# Side-chain replacements in a minibinder for a T5 Orf172 domain protein

The target was the bacteriophage T5 Orf172 DNA-binding domain-containing protein from *Favolaschia claudopus*.

Target sequence: MDSLSSAEGEWIHHLHSFNTQCVEELDAMIPDQSSRYRMTYFRRDFKAAFHAPPSASDAPGVVYWLRKTNPNGSVQWKAGRTNDMGRRLREWRRQCRRCRIKIVHETPTRFAKKLERALHRFLKTADVWKQPCACQSCRVKHREEFEVERIGGVEKAIKVTRLIGKIVDSK

Starting binder sequence: DDDDDDDLSDEELRIFVALSMIAFDVLLKRLKKAGLNTEEEVVASLSPKARRAFADKMRAYRKLKREFQ

Backbone model:
């Protein structure tokens, strides 16, 4: 019942050879590469993020997705963690006063630091990470912004967050 | 030492499959933006060893897409 399908097994079987024999040539065909977490290290990086014990300073909280609408109407997506979403939302609104800020998703977790870290590593590996640019409101270069359209939209990013959360919380 | 301490459980492997498939979708979209719109175009640009690895990956990808709808 819970065994892998034939297609899932085949995918996993070919992942190593793809990562070692093909991915560097494919990356060379794409001129605007921004992430060093290419497919080459995907499985190893996720095993490290998933199986490493949480740090002693980790704690329960949420990992959230935030939509930030800039004064010119453009949208930026952020993923962060907090142990108090109300406080964090007030902090965001105070920092980026000229932006409209909406929390569109929260994933509760026993290990908020580990979940956020694992999520960010996945998004960088999937080349979804956005190069920092100065915020139109606060002028800070926010590092944790993501081009969610590259992954198929924010609903897909939410699904990814929940999937990673299942693994993180099972530890 | 046994090698099973580093292996993912079946549930973890399914999640890993889903996540790595999403990452592969992103890669394919970026190849299309770079002008490589078909599997044949990508294959023609690859070394012989990389062609086989890509073809095997694409076959597995198509099977998974049918399973996931």
């Amino acid at each position: 019942m819970d065994s892998l399908s034939s297609a899932e097994g085949e995918w996993i079987h070919h992942l190593h050879s793809f990562n070692t024999q093909c991915v560097e040539e494919l990356d060379a065909m794409i001129p605007d590469q921004s992430s060093r977490y290419r497919m080459t290290y995907f499985r190893r990086d996720f095993k490290a993020a998933f199986h490493a014990p949480p740090s002693a300073s980790d704690a329960p909280g949420v990992v959230y997705w935030l939509r930030k609408t800039n004064p010119n109407g453009s949208v930026q997506w952020k993923a962060g963690r907090t142990n108090d979403m109300g406080r964090r939302l007030r902090e965001w609104r105070r920092q980026c006063r000229r932006c409209r800020i909406k929390i569109v998703h929260e994933t509760p977790t026993r290990f908020a630091k580990k979940l956020e870290r694992a999520l960010h590593r996945f998004l960088k590996t999937a080349d979804v990470w956005k190069q920092p640019c100065a915020c139109q409101s606060c002028r800070v270069k926010h590092r944790e912004e993501f081009e969610v359209e590259r992954i198929g939209g924010v609903e897909k990013a939410i699904k990814v967050t929940r999937l990673i959360g299942k693994i993180v919380d099972s530890k | 030492d046994d090698d099973d301490d580093d292996d993912l459980s079946d549930e973890e492997l399914r999640i890993f499959v889903a996540l790595s498939m999403i990452a592969f979708d992103v890669l394919l979209k970026r190849l299309k933006k770079a002008g490589l719109n078909t599997e044949e175009e990508v294959v023609a640009s690859l070394s012989p060893k990389a062609r086989r690895a890509f073809a095997d990956k694409m076959r597995a990808y198509r099977k998974l897409k049918r399973e996931f709808q």

All structures and binding effects described here were computed, not measured.

## Trial 1: E12D

Glu12, in the binder's first helix, formed a salt bridge with target Lys171. Shortening it to aspartate left predicted binding about the same, and the starting design was retained. Asp12 made the same bridge, suggesting that either acid could reach the flexible lysine.

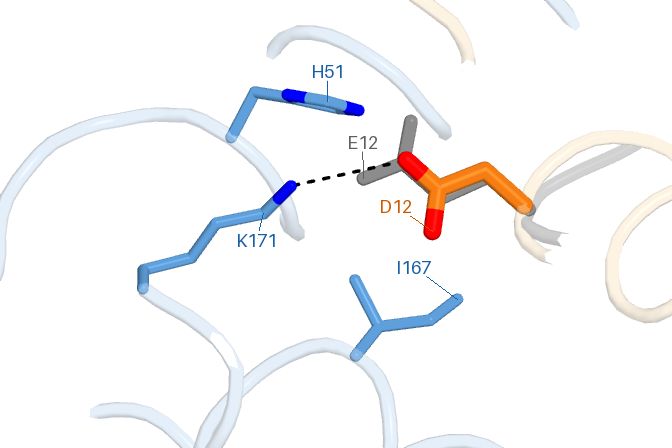
E12D near target His51, Ile167 and Lys171, with the old side chain gray, the new one orange and target residues blue. The close-ups each come from a single predicted structure, whose polar contacts are dashed; the text goes by what most predictions agree on, which may be fewer bonds.

## Trial 2: E12N

The same bridging glutamate was replaced with uncharged asparagine. The change was computed to be neutral and was not kept. Asn12 only grazed target Phe50, Ile167 and Ser170, so the lost bridge to Lys171 had apparently contributed little.

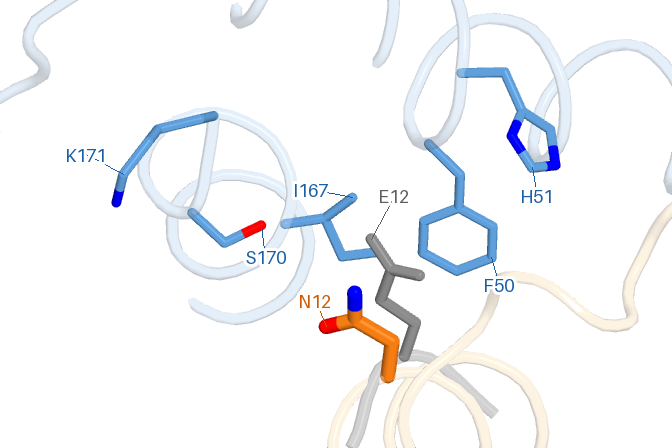
E12N among target Phe50, His51, Ile167, Ser170 and Lys171.

## Trial 3: L27V

Leu27, in the binder's first helix, lightly brushed target Phe18, Leu26, Asp27 and Ile30. Valine was predicted to bind about equally well, so leucine stayed. Val27 rested against target Met39, and this nonpolar contact may have offset small losses at binder Arg30 and Leu46.

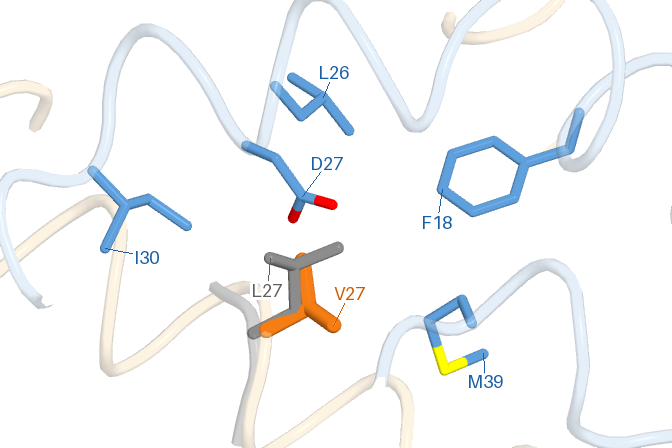
L27V with target Phe18, Leu26, Asp27, Ile30 and Met39.

## Trial 4: S47H

Ser47, in the loop before the binder's third helix, hydrogen-bonded to target Glu25 through both backbone and side chain. Histidine was predicted to diminish binding and was rejected. Only the backbone bond survived, probably because the larger ring could not place a donor where the small hydroxyl had been.

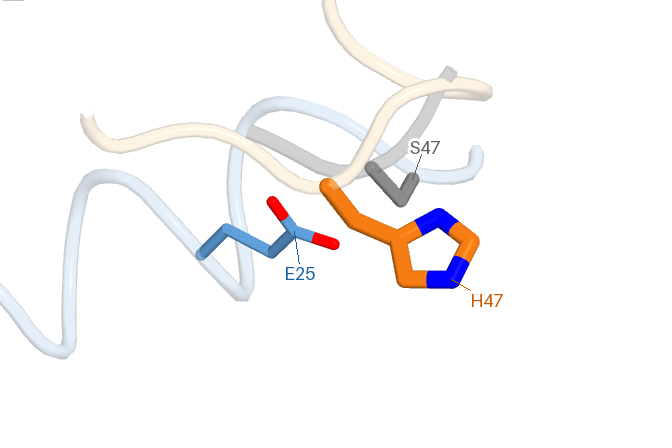
S47H beside target Glu25.

## Trial 5: I15A

Ile15, in the binder's first helix, lay against target Leu163, Lys166 and Ile167. Trimming it to alanine had no appreciable predicted effect, and the design stayed as it was. Ala15 still touched Ile167, which suggested that the additional packing had been dispensable.

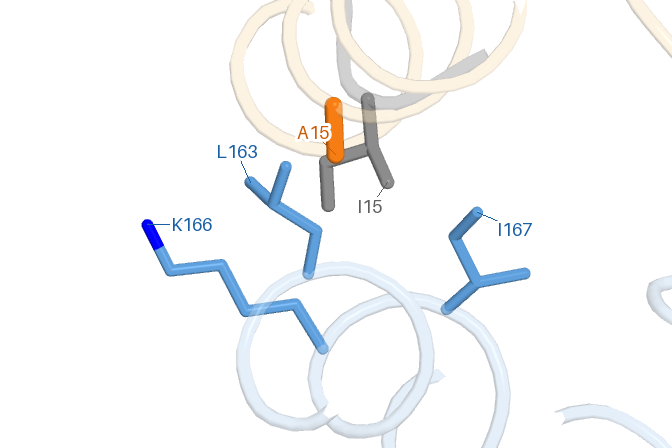
I15A facing target Leu163, Lys166 and Ile167.

## Trial 6: E67F

Glu67, near the end of the binder's third helix, hydrogen-bonded to target Ser5. Phenylalanine was computed to be strongly unfavorable and was discarded. Its ring lay against target Glu8, a poor partner for a nonpolar group. Distant contacts also changed, with binder Arg14 losing its bond to the backbone of target Ser3 and binder Phe16 leaving target Leu15. The added bulk may have disturbed how the helices sat.

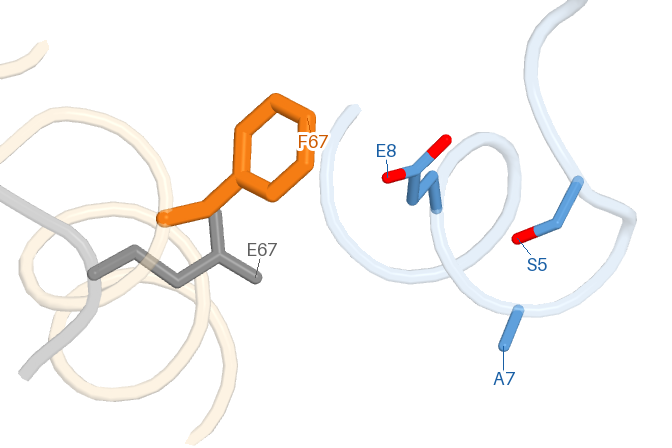
E67F near target Ser5, Ala7 and Glu8.

## Trial 7: L36Y

Leu36, in the loop after the binder's first helix, touched target Met29. Tyrosine was predicted to stabilize the complex, and this variant became the best design so far.

Tyr36 kept the same partner, and aromatic rings often associate well with methionine's polarizable sulfur. Elsewhere, binder Asp7 gained a salt bridge with target Lys47 and binder Phe16 reached target Tyr41, while some other packing was lost. The benefit may therefore have been partly indirect.

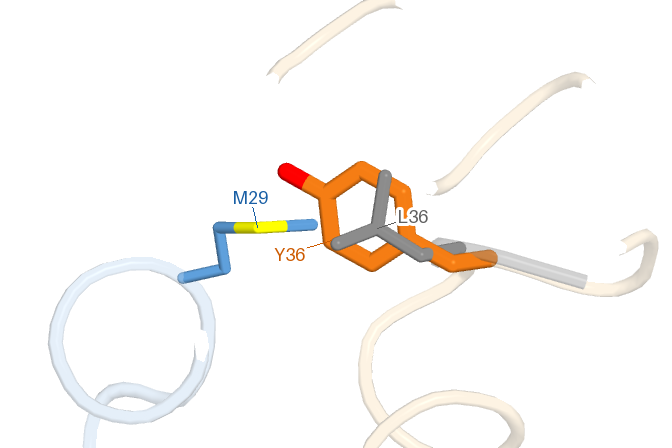
L36Y beside target Met29.

## Trial 8: L64E

Leu64, in the binder's third helix, nestled against target Ala7, Glu8 and Trp11. With glutamate there, the binder was predicted to bind far worse than the best design so far, and the replacement was dropped. Glu64 made only glancing contact with Trp11. The likely cost came from exchanging nonpolar packing for a negative charge close to target Glu8.

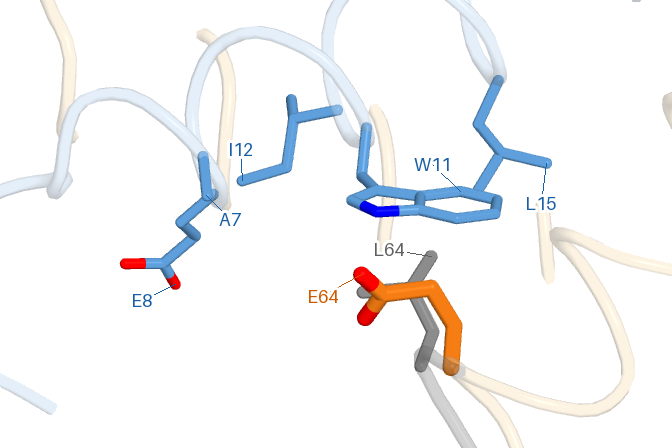
L64E with target Ala7, Glu8, Trp11, Ile12 and Leu15.

## Trial 9: L27A

In the design carrying Tyr36, binder Leu27 leaned on target Phe18. Alanine was predicted to destabilize the complex severely, so it was not adopted. Ala27 touched target Met39 instead, and contacts shifted as far away as binder Asp7 and Leu8. Since valine had also met Met39 without penalty, a lone methyl group was perhaps too small to fill this space.

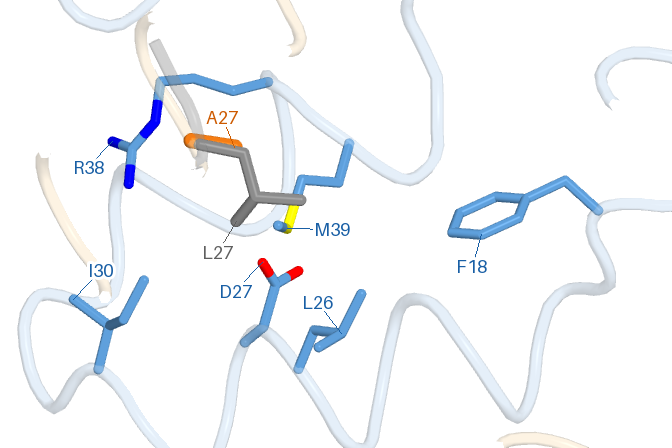
L27A among target Phe18, Leu26, Asp27, Ile30, Arg38 and Met39.

## Trial 10: L31V

Leu31, late in the binder's first helix, fitted against target Leu26, Met29 and Ile30. Valine was computed to be highly unfavorable, and leucine was retained. Val31 held on to Leu26 and Ile30 but lost Met29, and the binder shifted on the target, breaking the bridge from its Asp7 to target Lys47. Leucine's reach across this hydrophobic patch probably helped fix the binder's position.

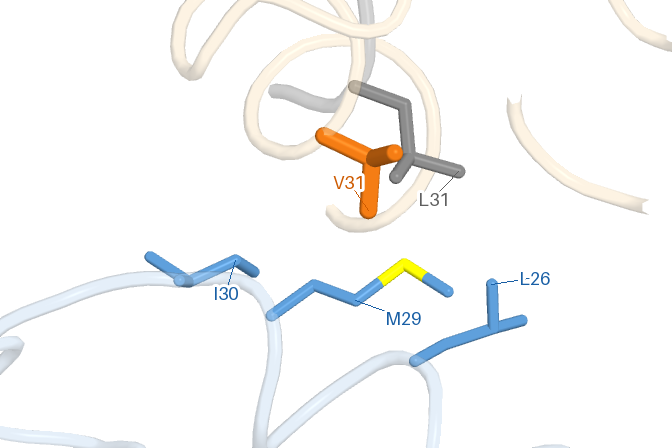
L31V against target Leu26, Met29 and Ile30.

## Trial 11: L27I

Binder Leu27, in contact with target Phe18, was exchanged for its isomer isoleucine. Predicted binding was essentially unchanged, and the replacement was not carried forward. Ile27 gave up Phe18 and merely skimmed target Leu26 and Ile30. Alongside the valine and alanine results, this suggested that adequate nonpolar volume mattered more than any particular partner.

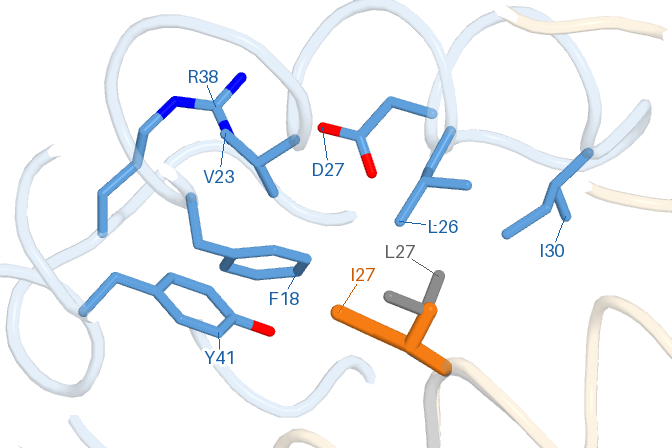
L27I with target Phe18, Val23, Leu26, Asp27, Ile30, Arg38 and Tyr41.

## Trial 12: R30N

Arg30, in the binder's first helix, touched target Ile30 and formed a salt bridge with target Asp127, but also lay near the like charge of target Arg150. Asparagine was computed to be neutral and was not kept.

Asn30 preserved the Ile30 contact and hydrogen-bonded to Asp127. Losing an attraction and a repulsion together may have balanced out, although binder Lys33 now approached Arg150.

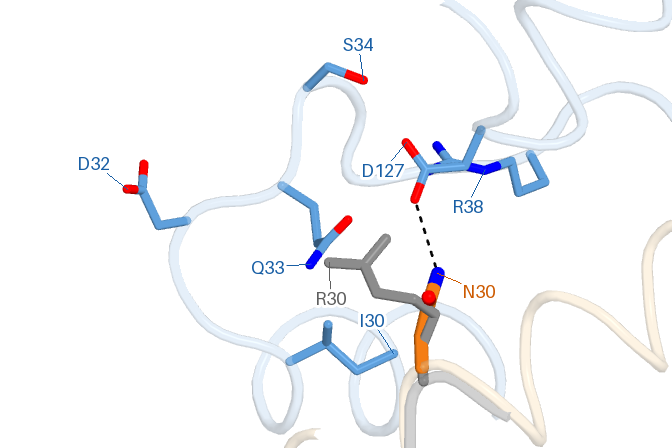
R30N near target Ile30, Asp32, Gln33, Ser34, Arg38 and Asp127.

## Trial 13: D7E

Asp7, in the binder's acidic N-terminal stretch, lay against target Lys47 and formed a salt bridge with it. Lengthening it to glutamate made little predicted difference, so aspartate remained. Glu7 lost the bridge and only brushed target His51. A new bridge between binder Arg14 and target Glu8 may have compensated, or the original pairing may have been worth little.

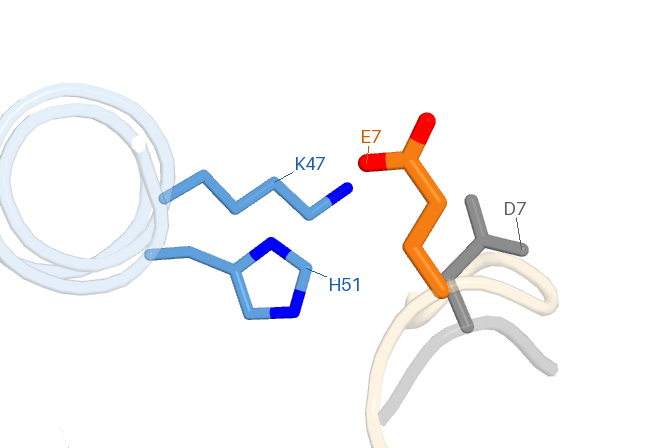
D7E with target Lys47 and His51.

## Trial 14: K57L

Lys57, in the binder's third helix, lay along target Trp11 and Phe18 and hydrogen-bonded to the Trp11 backbone. Leucine was predicted to boost binding, and it joined Tyr36 in the best design so far.

Leu57 gave up the hydrogen bond but kept both aromatic partners and added target His14 and Leu15. Binder Phe16 also gained contact with target Ile12. A branched hydrocarbon probably filled this largely nonpolar site better, without the cost of partly burying a charge.

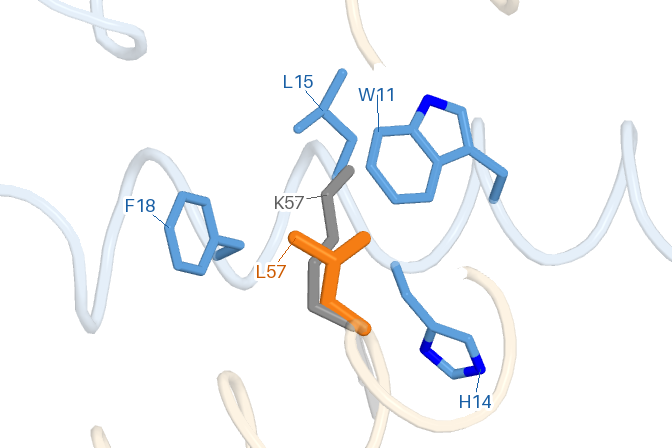
K57L among target Trp11, His14, Leu15 and Phe18.

## Trial 15: L57R

The binder's new Leu57, surrounded by target Trp11, His14, Leu15 and Phe18, was replaced with arginine. This variant was predicted to bind worse, and leucine stayed. Arg57 restored the hydrogen bond to the Trp11 backbone but lost His14, while binder Leu27 came away from Phe18. As with lysine, the bond apparently did not repay placing a charge in nonpolar surroundings.

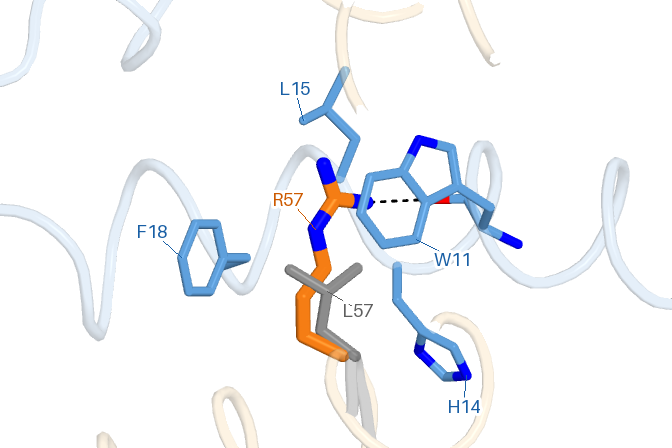
L57R with target Trp11, His14, Leu15 and Phe18.

## Trial 16: L64V

Binder Leu64, still against target Ala7, Glu8 and Trp11, was shortened to valine. The predicted stability of the complex hardly moved, and the replacement was set aside. Val64 retained only Ala7. Because so much packing could be spared, the earlier glutamate penalty probably owed more to charge than to lost contact.

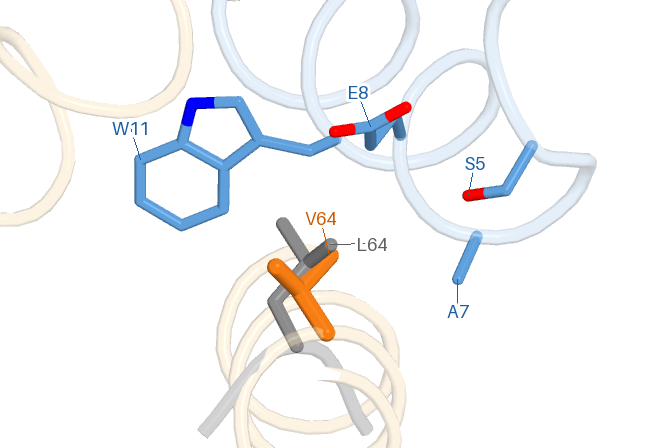
L64V near target Ser5, Ala7, Glu8 and Trp11.

## Trial 17: E67S

Binder Glu67, hydrogen-bonded to target Ser5, was replaced with serine. The variant was predicted to bind about as well as the best design so far, which stood. The new serine made no lasting contact with the target, implying that the hydrogen bond had been expendable.

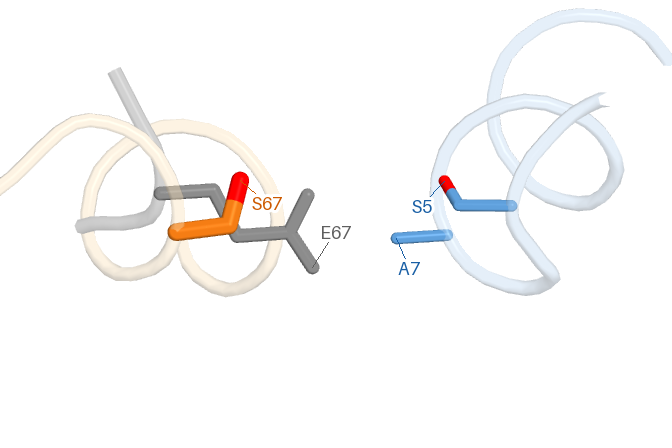
E67S near target Ser5 and Ala7.

## Trial 18: E67V

The same glutamate, the partner of target Ser5, was changed to valine. This was computed to be neutral and was not retained. Val67 had no persistent target partner. With small polar and nonpolar residues both tolerated, phenylalanine's penalty most likely reflected its bulk.

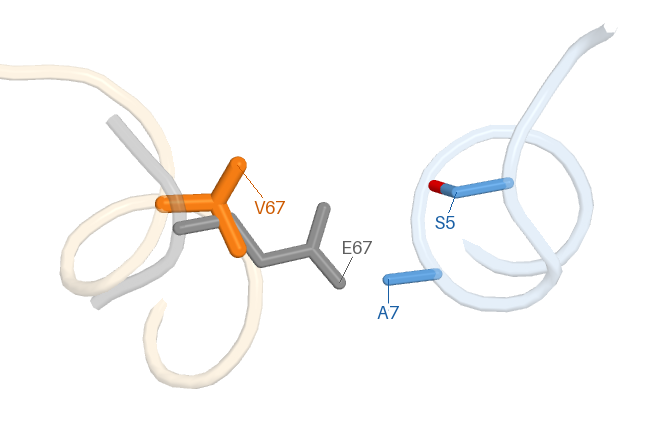
E67V near target Ser5 and Ala7.

## The final design

The best design overall carried L36Y+K57L and was predicted to bind far better than the starting design, with a confidently modelled interface.

Final binder sequence: DDDDDDDLSDEELRIFVALSMIAFDVLLKRLKKAGYNTEEEVVASLSPKARRAFADLMRAYRKLKREFQ

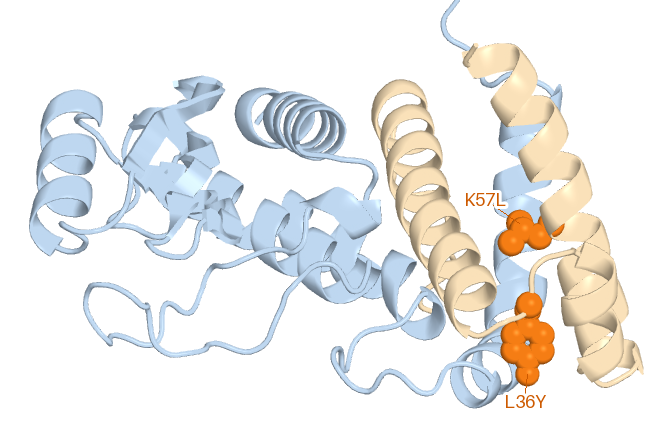
The final complex, with the target pale blue, the binder pale orange and the side chains that differ from the start as orange spheres.

## What the target wants from a binder

The predictions favored nonpolar coverage of two target patches. Around target Trp11, His14, Leu15 and Phe18, binder position 57 did better with leucine than with lysine or arginine, and nearby position 64 accepted leucine or valine. Around target Leu26, Met29 and Ile30, the preferred binder residues were leucine at 31 and tyrosine at 36, with leucine, isoleucine or valine at 27. Serine at binder position 47 suited target Glu25.

The binder's first helix also set Phe16 against target Phe42 and Phe46, and Leu19 and Ile22 against target Phe122 and Val160, although these positions were never varied. Salt bridges from binder positions 7, 12 and 30, the hydrogen bond from 67 and much of Ile15's packing each appeared dispensable.

The predictions argued against positive charge at binder position 57, negative charge at 64, shrinking 27 to alanine or 31 to valine, and introducing histidine at 47 or phenylalanine at 67.